# Fitting a minibinder to a bacterial RNA-binding protein

How can a small protein hold a surface that mixes charged side chains, aromatic rings and exposed backbone? Charges need complementary partners, rings need close packing, and backbone groups need well-placed hydrogen bonds. This is the problem posed by an RNA-binding protein, or possibly one domain of it, from the Terrabacteria group. All structures and binding outcomes here are computational predictions, not assay results.

Target: MQHTMTLQPKPFERIRKGQKTIEMRLYDSKRRQIQPGDTILFTCTASPYDTLTVQVQSLHIFPDFAALYAALPLTACGYTEEELPTASPDDMTQYYTPTQQKQCGVVGIRIVLMKSSCSDRPAQNAISC

Starting binder: GPSNLSPEEAIRLLMILIRLREIAEILQAIAKNPKTSPETRREARRLIYEITEIMNVLQEILGIDLPPNQ

This is the structural model for those sequences.
């Protein structure tokens, strides 16, 4: 099955470059439909014609982001080495309240990039497909 | 579900939601800055929680699901 999800530019680029291999979301009704082997079509909020197609490798479900951050490699979740000293589950609380996390749980979705369209070039900082 | 919003009302609410997301991100930077006083960091975290609740209501009214910036 193919799912469609949206990313902000920063996580989008980090997935495109292969730095981010785990997407973090609330484990809401939409994410509960995702299974290993499914595909996700990501679109970018700032560049809606830019897409990434990924395959879901595994789902890692936790009661909250504190548990997720303790269990999963944070660089795979998208943090750079420079960001690691200040990385915190509270970074996700600005998107999902503690109440939402308690009600739904949270999920780390491990992904492998299959293809990209209209991707940015590192050397030119230009957007092209 | 869909509300009785006009397209113009929906656009206004969406612009408010985007601005609130930006304010929450600024407050998060304040909350993480060790040079900021502990009292100010605590207040920033409290405001982030309140703003996140407002943003959740707006997302429900608009029927949208803004992705995290992480």
């Amino acid at each position: 099955m193919q799912h469609t999800m949206t990313l902000q530019p920063k996580p989008f680029e980090r997935i495109r470059k292969g730095q981010k291999t785990i997407e973090m979301r609330l484990y809401d009704s939409k994410r509960r439909q995702i299974q290993p082997g499914d595909t996700i079509l990501f679109t970018c909020t700032a560049s809606p014609y830019d897409t990434l197609t990924v395959q879901v490798q595994s789902l890692h479900i936790f009661p909250d982001f504190a548990a997720l951050y303790a269990a999963l490699p944070l660089t795979a979740c998208g943090y750079t080495e420079e960001e690691l000293p200040t990385a915190s589950p509270d970074d996700m609380t600005q998107y999902y309240t503690p109440t939402q996390q308690k009600q739904c749980g949270v999920v780390g979705i491990r992904i492998v990039l299959m293809k990209s369209s209209c991707s940015d070039r590192p050397a030119q900082n230009a957007i092209s497909c | 579900g869909p509300s009785n919003l006009s397209p113009e009302e929906a656009i206004r609410l969406l612009m408010i939601l985007i601005r609130l997301r930006e304010i929450a991100e600024i407050l998060q930077a304040i909350a993480k800055n060790p040079k900021t006083s502990p009292e100010t960091r605590r207040e920033a975290r409290r405001l982030i929680y309140e703003i996140t609740e407002i943003m959740n209501v707006l997302q429900e009214i608009l029927g949208i699901d803004l992705p995290p910036n992480q």

The 70-residue binder meets the target with two helices and a C-terminal tail. Mutations always refer to the binder. Each candidate is built from and compared with the incumbent, the best design so far, which stays in place unless a candidate beats it.

## Helix 1 and the surrounding contacts

Binder K32, in helix 1, forms a salt bridge with target D91 and both packs against target T86 and hydrogen-bonds to its backbone. What does K32E do?

Result: The candidate is predicted to bind far worse, with no reliable pose. Glutamate probably turns an attraction to target D91 into repulsion.

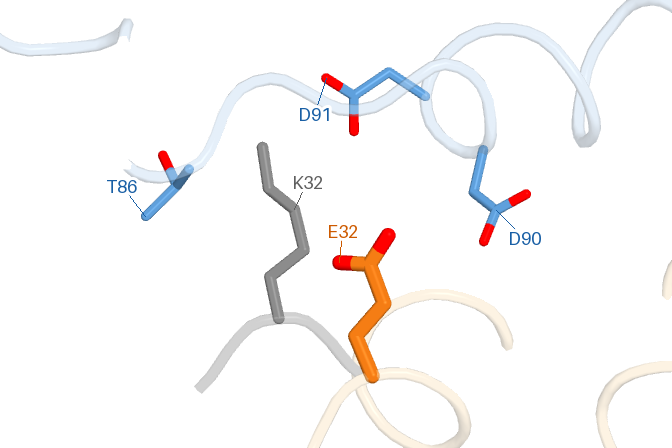
K32E near target T86, D90 and D91, with the old side chain gray, the new one orange and target residues blue. Dashes in these pictures mark polar contacts in a single prediction; the text follows the consensus of the predictions, so the two can differ.

Binder R21 rests on target Y95. In the tail, D65 pairs with target R31 but lies near the like-charged D28, while Q70 touches target K20, Y79 and M92. How do R21Y, D65T and Q70S fare together?

Result: They are expected to hurt greatly, and the binder finds no clear placement. Losing the salt bridge may matter, but the effects cannot be separated.

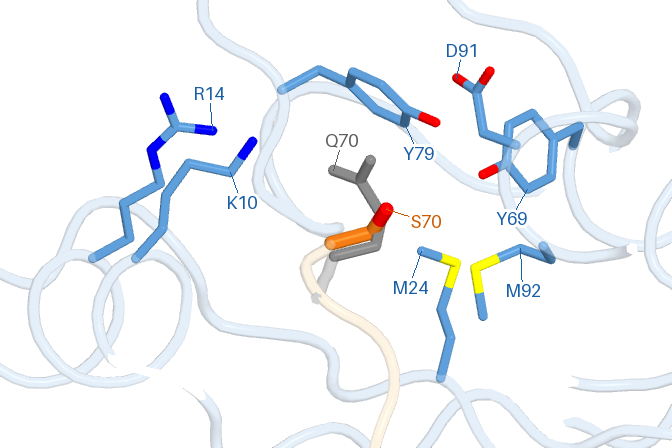
Q70S with target residues including M24, Y79 and M92.

What if R21Q alone replaces the arginine lying against target Y95?

Result: This is predicted to be very damaging. Glutamine only grazes target Q8 and Y95. Lost packing on the ring may outweigh the new contacts made by binder T52, P67 and Q70.

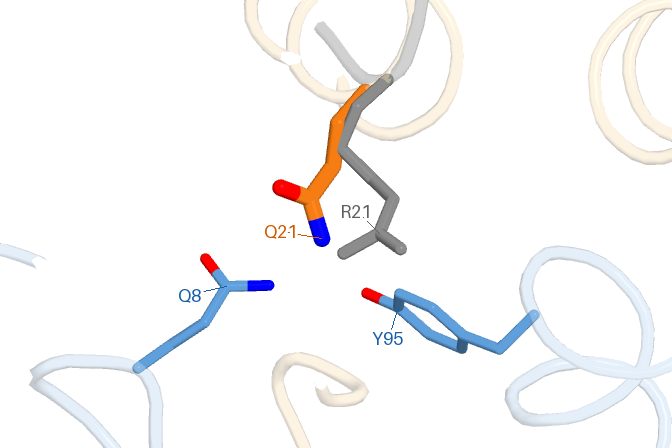
R21Q beside target Q8 and Y95.

Binder R45, in helix 2, barely reaches target D90. Does R45L make a difference?

Result: Binding is predicted to be worse. Leucine is just as distant, and other residues even gain contacts. Arginine may offer a longer-range attraction to this acidic patch.

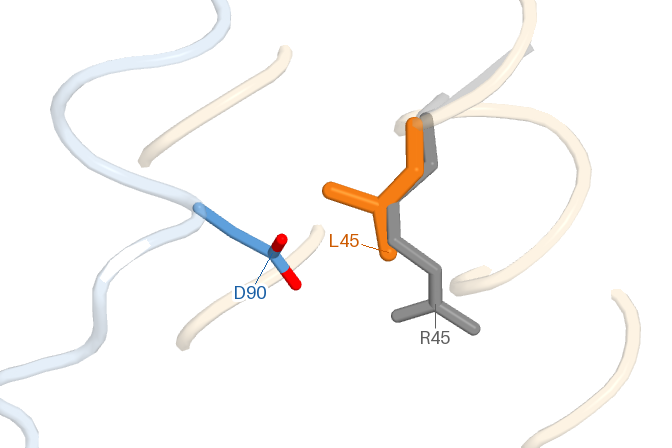
R45L near target D90.

Binder E25 brushes target Q94 and Y95, Q28 hydrogen-bonds to target D91 and packs on Q94, and tail P67 sits against target T6, L7 and T45. What follows from E25D, Q28N and P67R?

Result: The trio is predicted to bind far worse and has no dependable pose. A long, charged arginine may fit the proline's site poorly, though it is not tested alone.

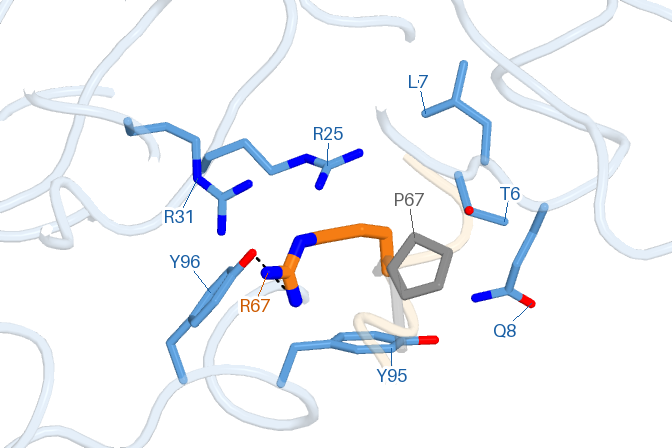
P67R among target residues including T6, L7, R25 and R31.

## Where the helices meet the target

Binder Q28 touches target D91 and Q94, I48 also leans on Q94, and R46 has no steady partner. How does the combination of Q28N, R46E and I48V perform?

Result: It is predicted to bind better and becomes the incumbent. N28 and V48 keep their contacts, and E46 makes none. Binder R45 gains a salt bridge to target D90, T52 reaches target Y95, and Y49 trades target T97 for T93. Shorter side chains may let the helices settle closer.

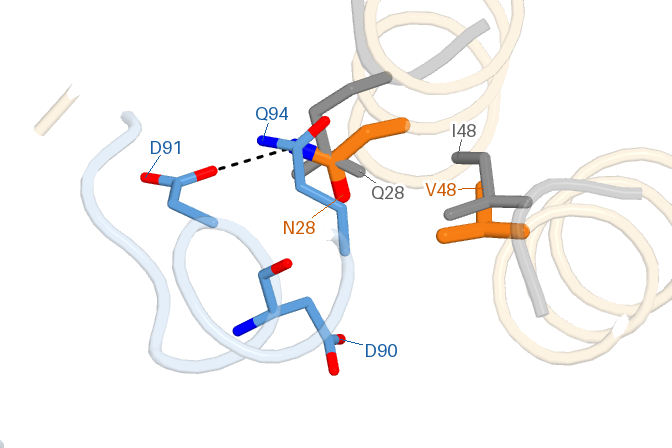
Q28N and I48V with target D90, D91 and Q94.

Binder Y49 now hydrogen-bonds to target D90 and packs on T93, M55 skims target Q94, and I26 makes no lasting contact. What about I26G, Y49I and M55K?

Result: The set is expected to help, and all three mutations carry forward. I49 packs on target T93 and P98, K55 hydrogen-bonds to the target's Q94 backbone, and G26 stays clear. Binder T52 adds a hydrogen bond to the target's T93 backbone and packs on Y96, while binder R21 and E25 leave target Y95. Helix 2 appears to take more of the load.

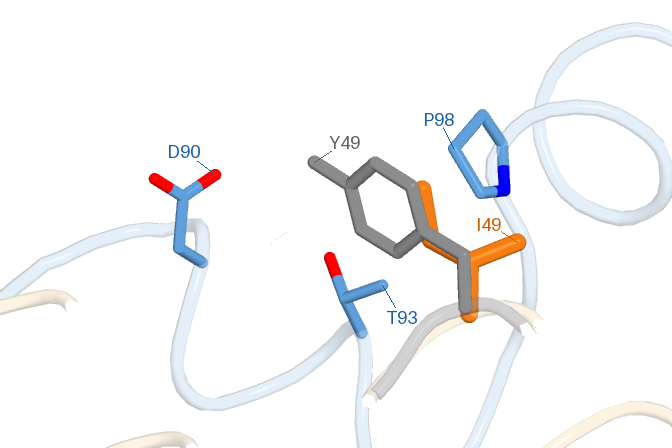
Y49I with target D90, T93 and P98.

Binder N28 holds target D91 and Q94. In the tail, L66 is just within reach of target Q8, while N69 packs on Q8 and hydrogen-bonds through its backbone to target K10 and Y95. What happens with N28R, L66S and N69H?

Result: The model predicts much worse binding and cannot settle on a pose. Arginine might complement target D91 in charge, but it or the histidine could be too bulky.

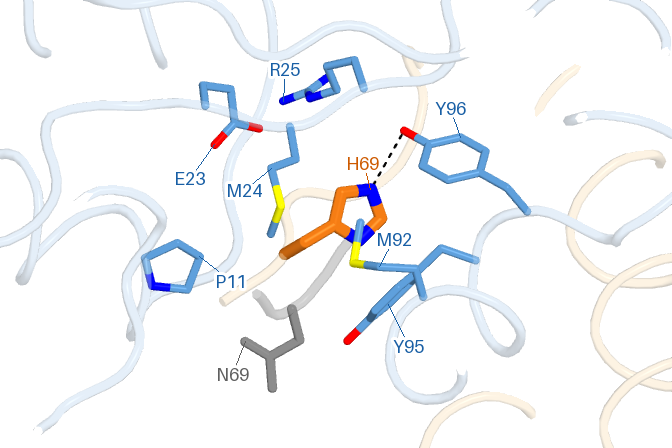
N69H with target residues including P11, M92, Y95 and Y96.

Binder V48 packs on target T93 and Q94, E53 hardly touches target T97, and P68 nestles among target R25, M92, Y95 and Y96. How do V48I, E53D and P68D compare?

Result: They are predicted to be damaging. The helix mutations leave their contacts unchanged. D68 hydrogen-bonds to target Q8 and Y96 but loses packing on R25, M92 and Y96 and approaches the acidic E23, a plausible cost.

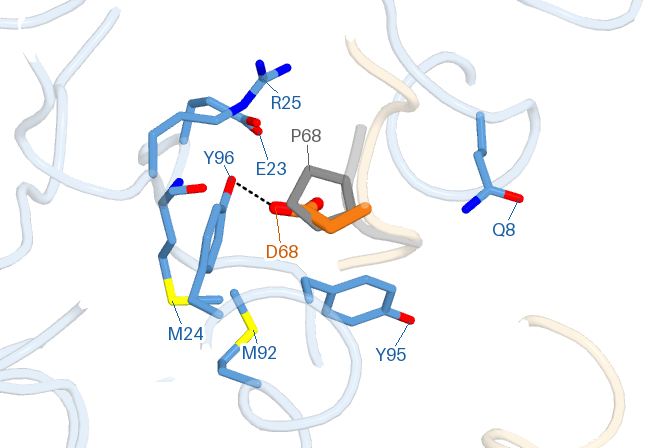
P68D with target residues including E23, M92, Y95 and Y96.

Binder T52 hydrogen-bonds to the backbone of target T93 and Q94 and packs along Q94 through T97. What does T52F bring?

Result: It is expected to hurt severely, leaving no trustworthy pose. Phenylalanine lacks the hydroxyl and is probably too large for this close fit.

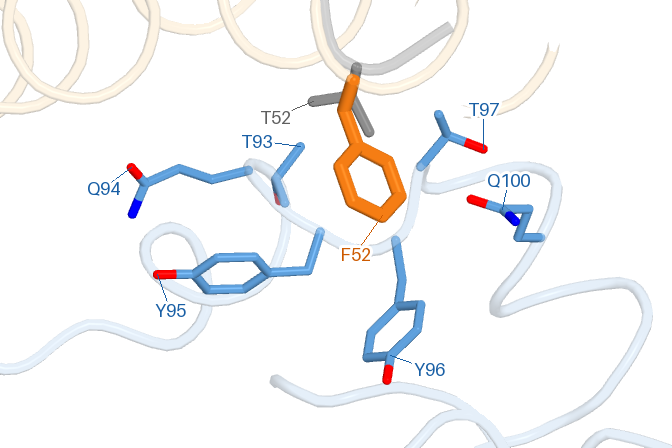
T52F laid onto the earlier design's pose, with target T93 through T97 and Q100.

Binder I49 lies against target T93 and P98. What if I49Y restores the tyrosine?

Result: The reversion is predicted to bind worse. Tyrosine touches the same residues, and binder R21 returns to target Y95. However, binder T52 loses its bond to target T93 and its packing on Y96, and V48 leaves T93. The ring may prop helix 2 away.

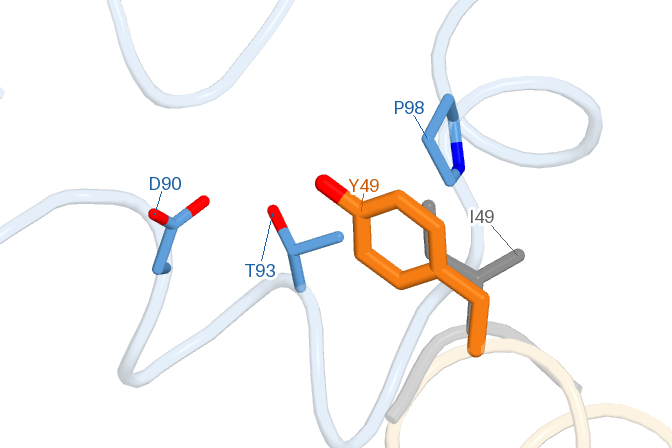
I49Y near target D90, T93 and P98.

## Helix edges and the tail

Binder R45 hovers near target D90, V48 meets target T93 and Q94, and P67 packs on target T6, L7 and T45 with a backbone hydrogen bond to Q8. What is the effect of R45K, V48Y and P67A?

Result: Far worse binding is predicted, without a clear pose. Crowding by tyrosine and loss of proline's rigidity are both possible causes.

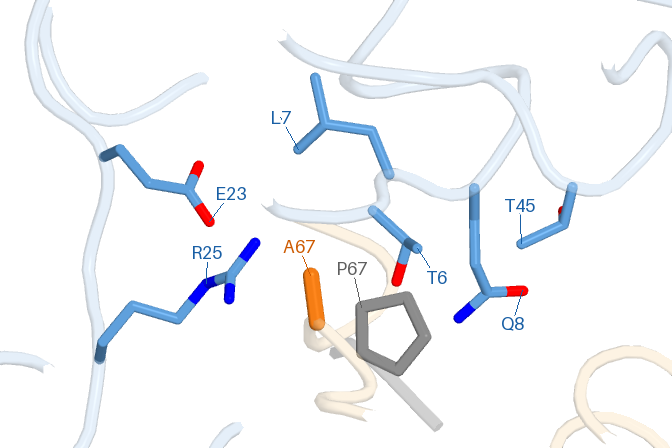
P67A with target residues including T6, L7, Q8 and T45.

Binder A24 grazes target Q94, I49 covers target T93 and P98, and N56 hydrogen-bonds to target Q100. How do A24S, I49R and N56A fare?

Result: This combination is expected to hurt. S24 remains peripheral, R49 finds no steady partner, and A56 cannot bond to target Q100. Binder T52 again loses its bond to target T93, suggesting a looser helix 2.

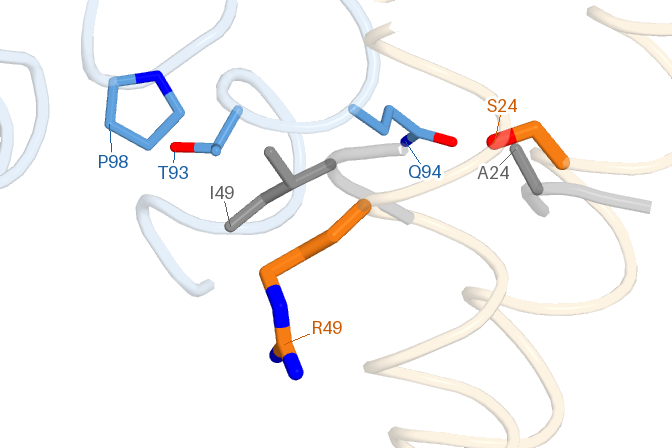
I49R and A24S with target T93, Q94 and P98.

Binder E25 barely meets target Q94, V48 rests on target T93 and Q94, and P68 sits by target R25, M92, Y95 and Y96. What comes of E25P, V48I and P68K?

Result: The candidate is predicted to bind worse. P25 and I48 make the same contacts as before. K68 gains a salt bridge to target E23 and hydrogen bonds to the Q8 and M24 backbone, but lies near the positive R25. Binder Q70 lets go of target K20 and M24. A displaced tail, or proline straining helix 1, could be responsible.

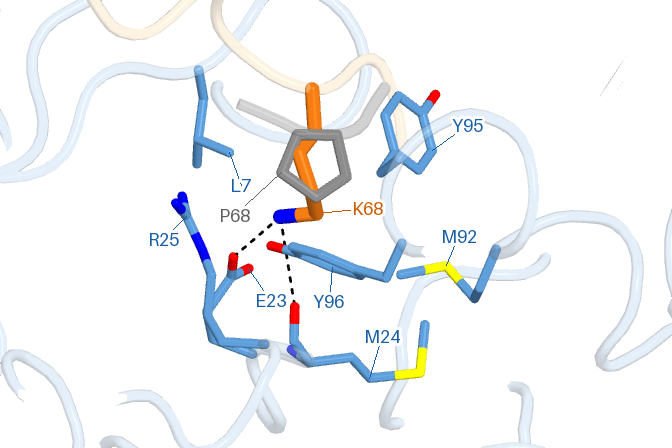
P68K with target residues including E23, M24, R25 and Y95.

Binder A24 and R45 lightly touch target Q94 and D90, respectively, while N56 bonds to target Q100. What do A24R, R45M and N56K do?

Result: They are predicted to be highly damaging, and no convincing pose emerges. Added bulk at 24 or loss of the bond from 56 might contribute.

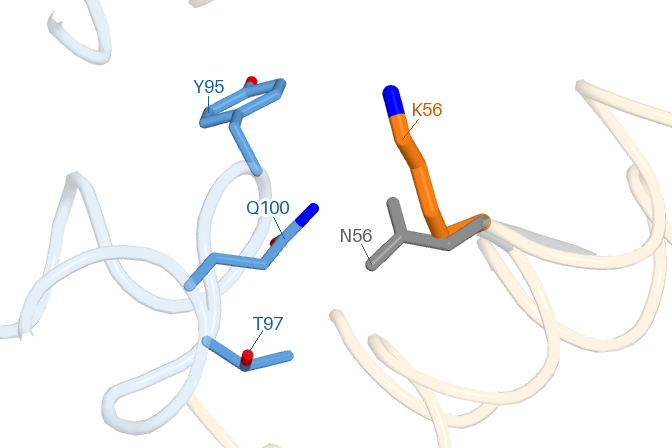
N56K near target Y95, T97 and Q100.

## Helix 1, outlying positions and the tail

Binder A24 and E25 skirt target Q94, and K32 engages target T86 and D91. How does a candidate with A24G, E25V and K32Q compare?

Result: Its predicted binding is worse. G24 and V25 stay marginal. Q32 hydrogen-bonds to target D91 but gives up the salt bridge and the contact with T86, probably a weaker arrangement.

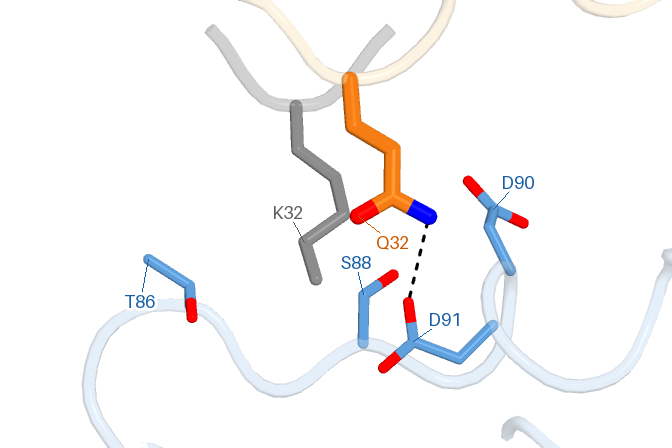
K32Q with target T86, S88, D90 and D91.

In this incumbent, binder R21 only brushes target Q8. What does R21Q do here?

Result: It is predicted to be advantageous, and the candidate becomes the incumbent. Q21 also just brushes target Q8, and binder V48 and I49 lose their packing on target T93, so the contacts do not explain the gain. The earlier penalty may be absent because arginine was no longer resting on target Y95.

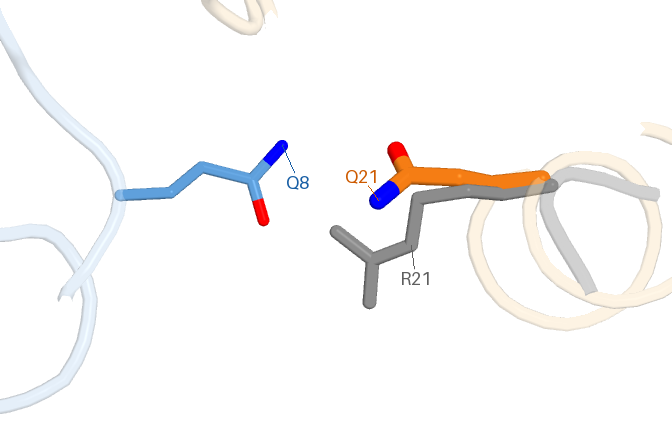
R21Q near target Q8.

Binder T36, in a loop, and I54 and V57, in helix 2, have no steady target partners. Do T36A, I54V and V57I matter?

Result: They are predicted to be tolerated, with binding about the same, so the incumbent stays. The replacements also make no steady contact, which likely explains the lack of change.

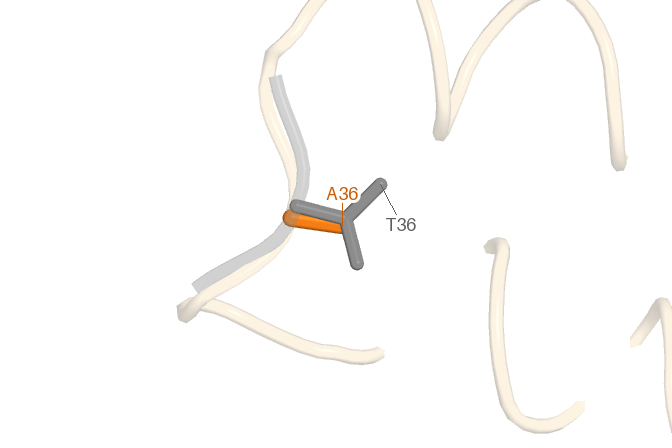
T36A, with no target residue close enough to draw.

Binder K32 holds target T86 and D91, P67 lies along target T6 through Q8 and T45, and P68 contacts target R25, M92, Y95 and Y96. What about K32N, P67H and P68R?

Result: These mutations are expected to hurt badly. N32 keeps only a hydrogen bond to target D91. H67 moves to target R25 and Y96, R68 moves to target Q8, P11 and Y95, and binder N69 loses its hold on target Q8, K10 and Y95. The tail seems to slip out of register without its prolines.

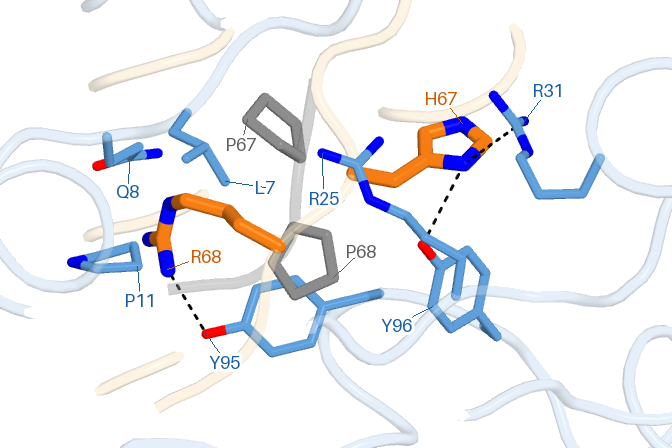
P67H and P68R with target residues including Q8, P11, R25, Y95 and Y96.

## What this target wants

The best design carries R21Q, I26G, Q28N, R46E, I48V, Y49I and M55K. It is predicted to bind far better than the start, with a confidently modelled interface.

Final binder: GPSNLSPEEAIRLLMILIRLQEIAEGLNAIAKNPKTSPETRREARELVIEITEIKNVLQEILGIDLPPNQ

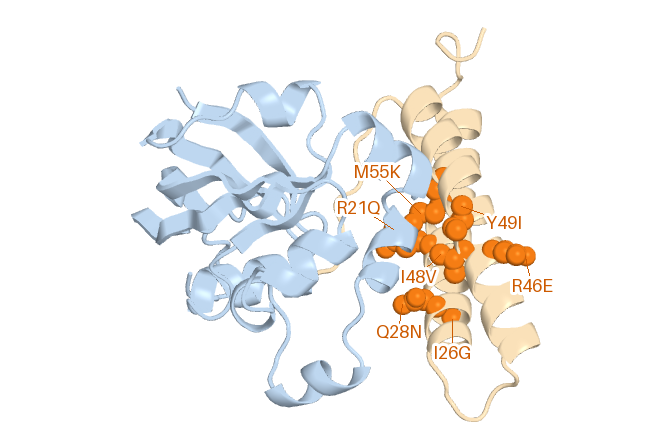
The final complex, with the target pale blue, the binder pale orange and side chains that differ from the start as orange spheres.

On helix 1, the predictions favor lysine at 32 facing target D91 and T86, and accommodate a short amide at 28 beside target D91 and Q94. Glutamine is preferred to arginine at 21 only in the later design, where that position has left target Y95.

On helix 2, they favor a compact fit along target T93 through P98: a small hydroxyl-bearing threonine at 52, isoleucine over tyrosine at 49, and arginine over leucine at 45 near target D90. Valine at 48 and the hydrogen-bonding K55 and N56 belong to the favored design, though none is tested alone.

In the tail, they favor keeping D65 opposite target R31, prolines at 67 and 68 against the target's strands and tyrosines, and the backbone hydrogen bonds of N69 and Q70. This evidence comes entirely from combined mutations. The changes to avoid, according to the predictions, are an acid at 32, aromatic bulk at 49 or 52, and charged replacements for the tail prolines.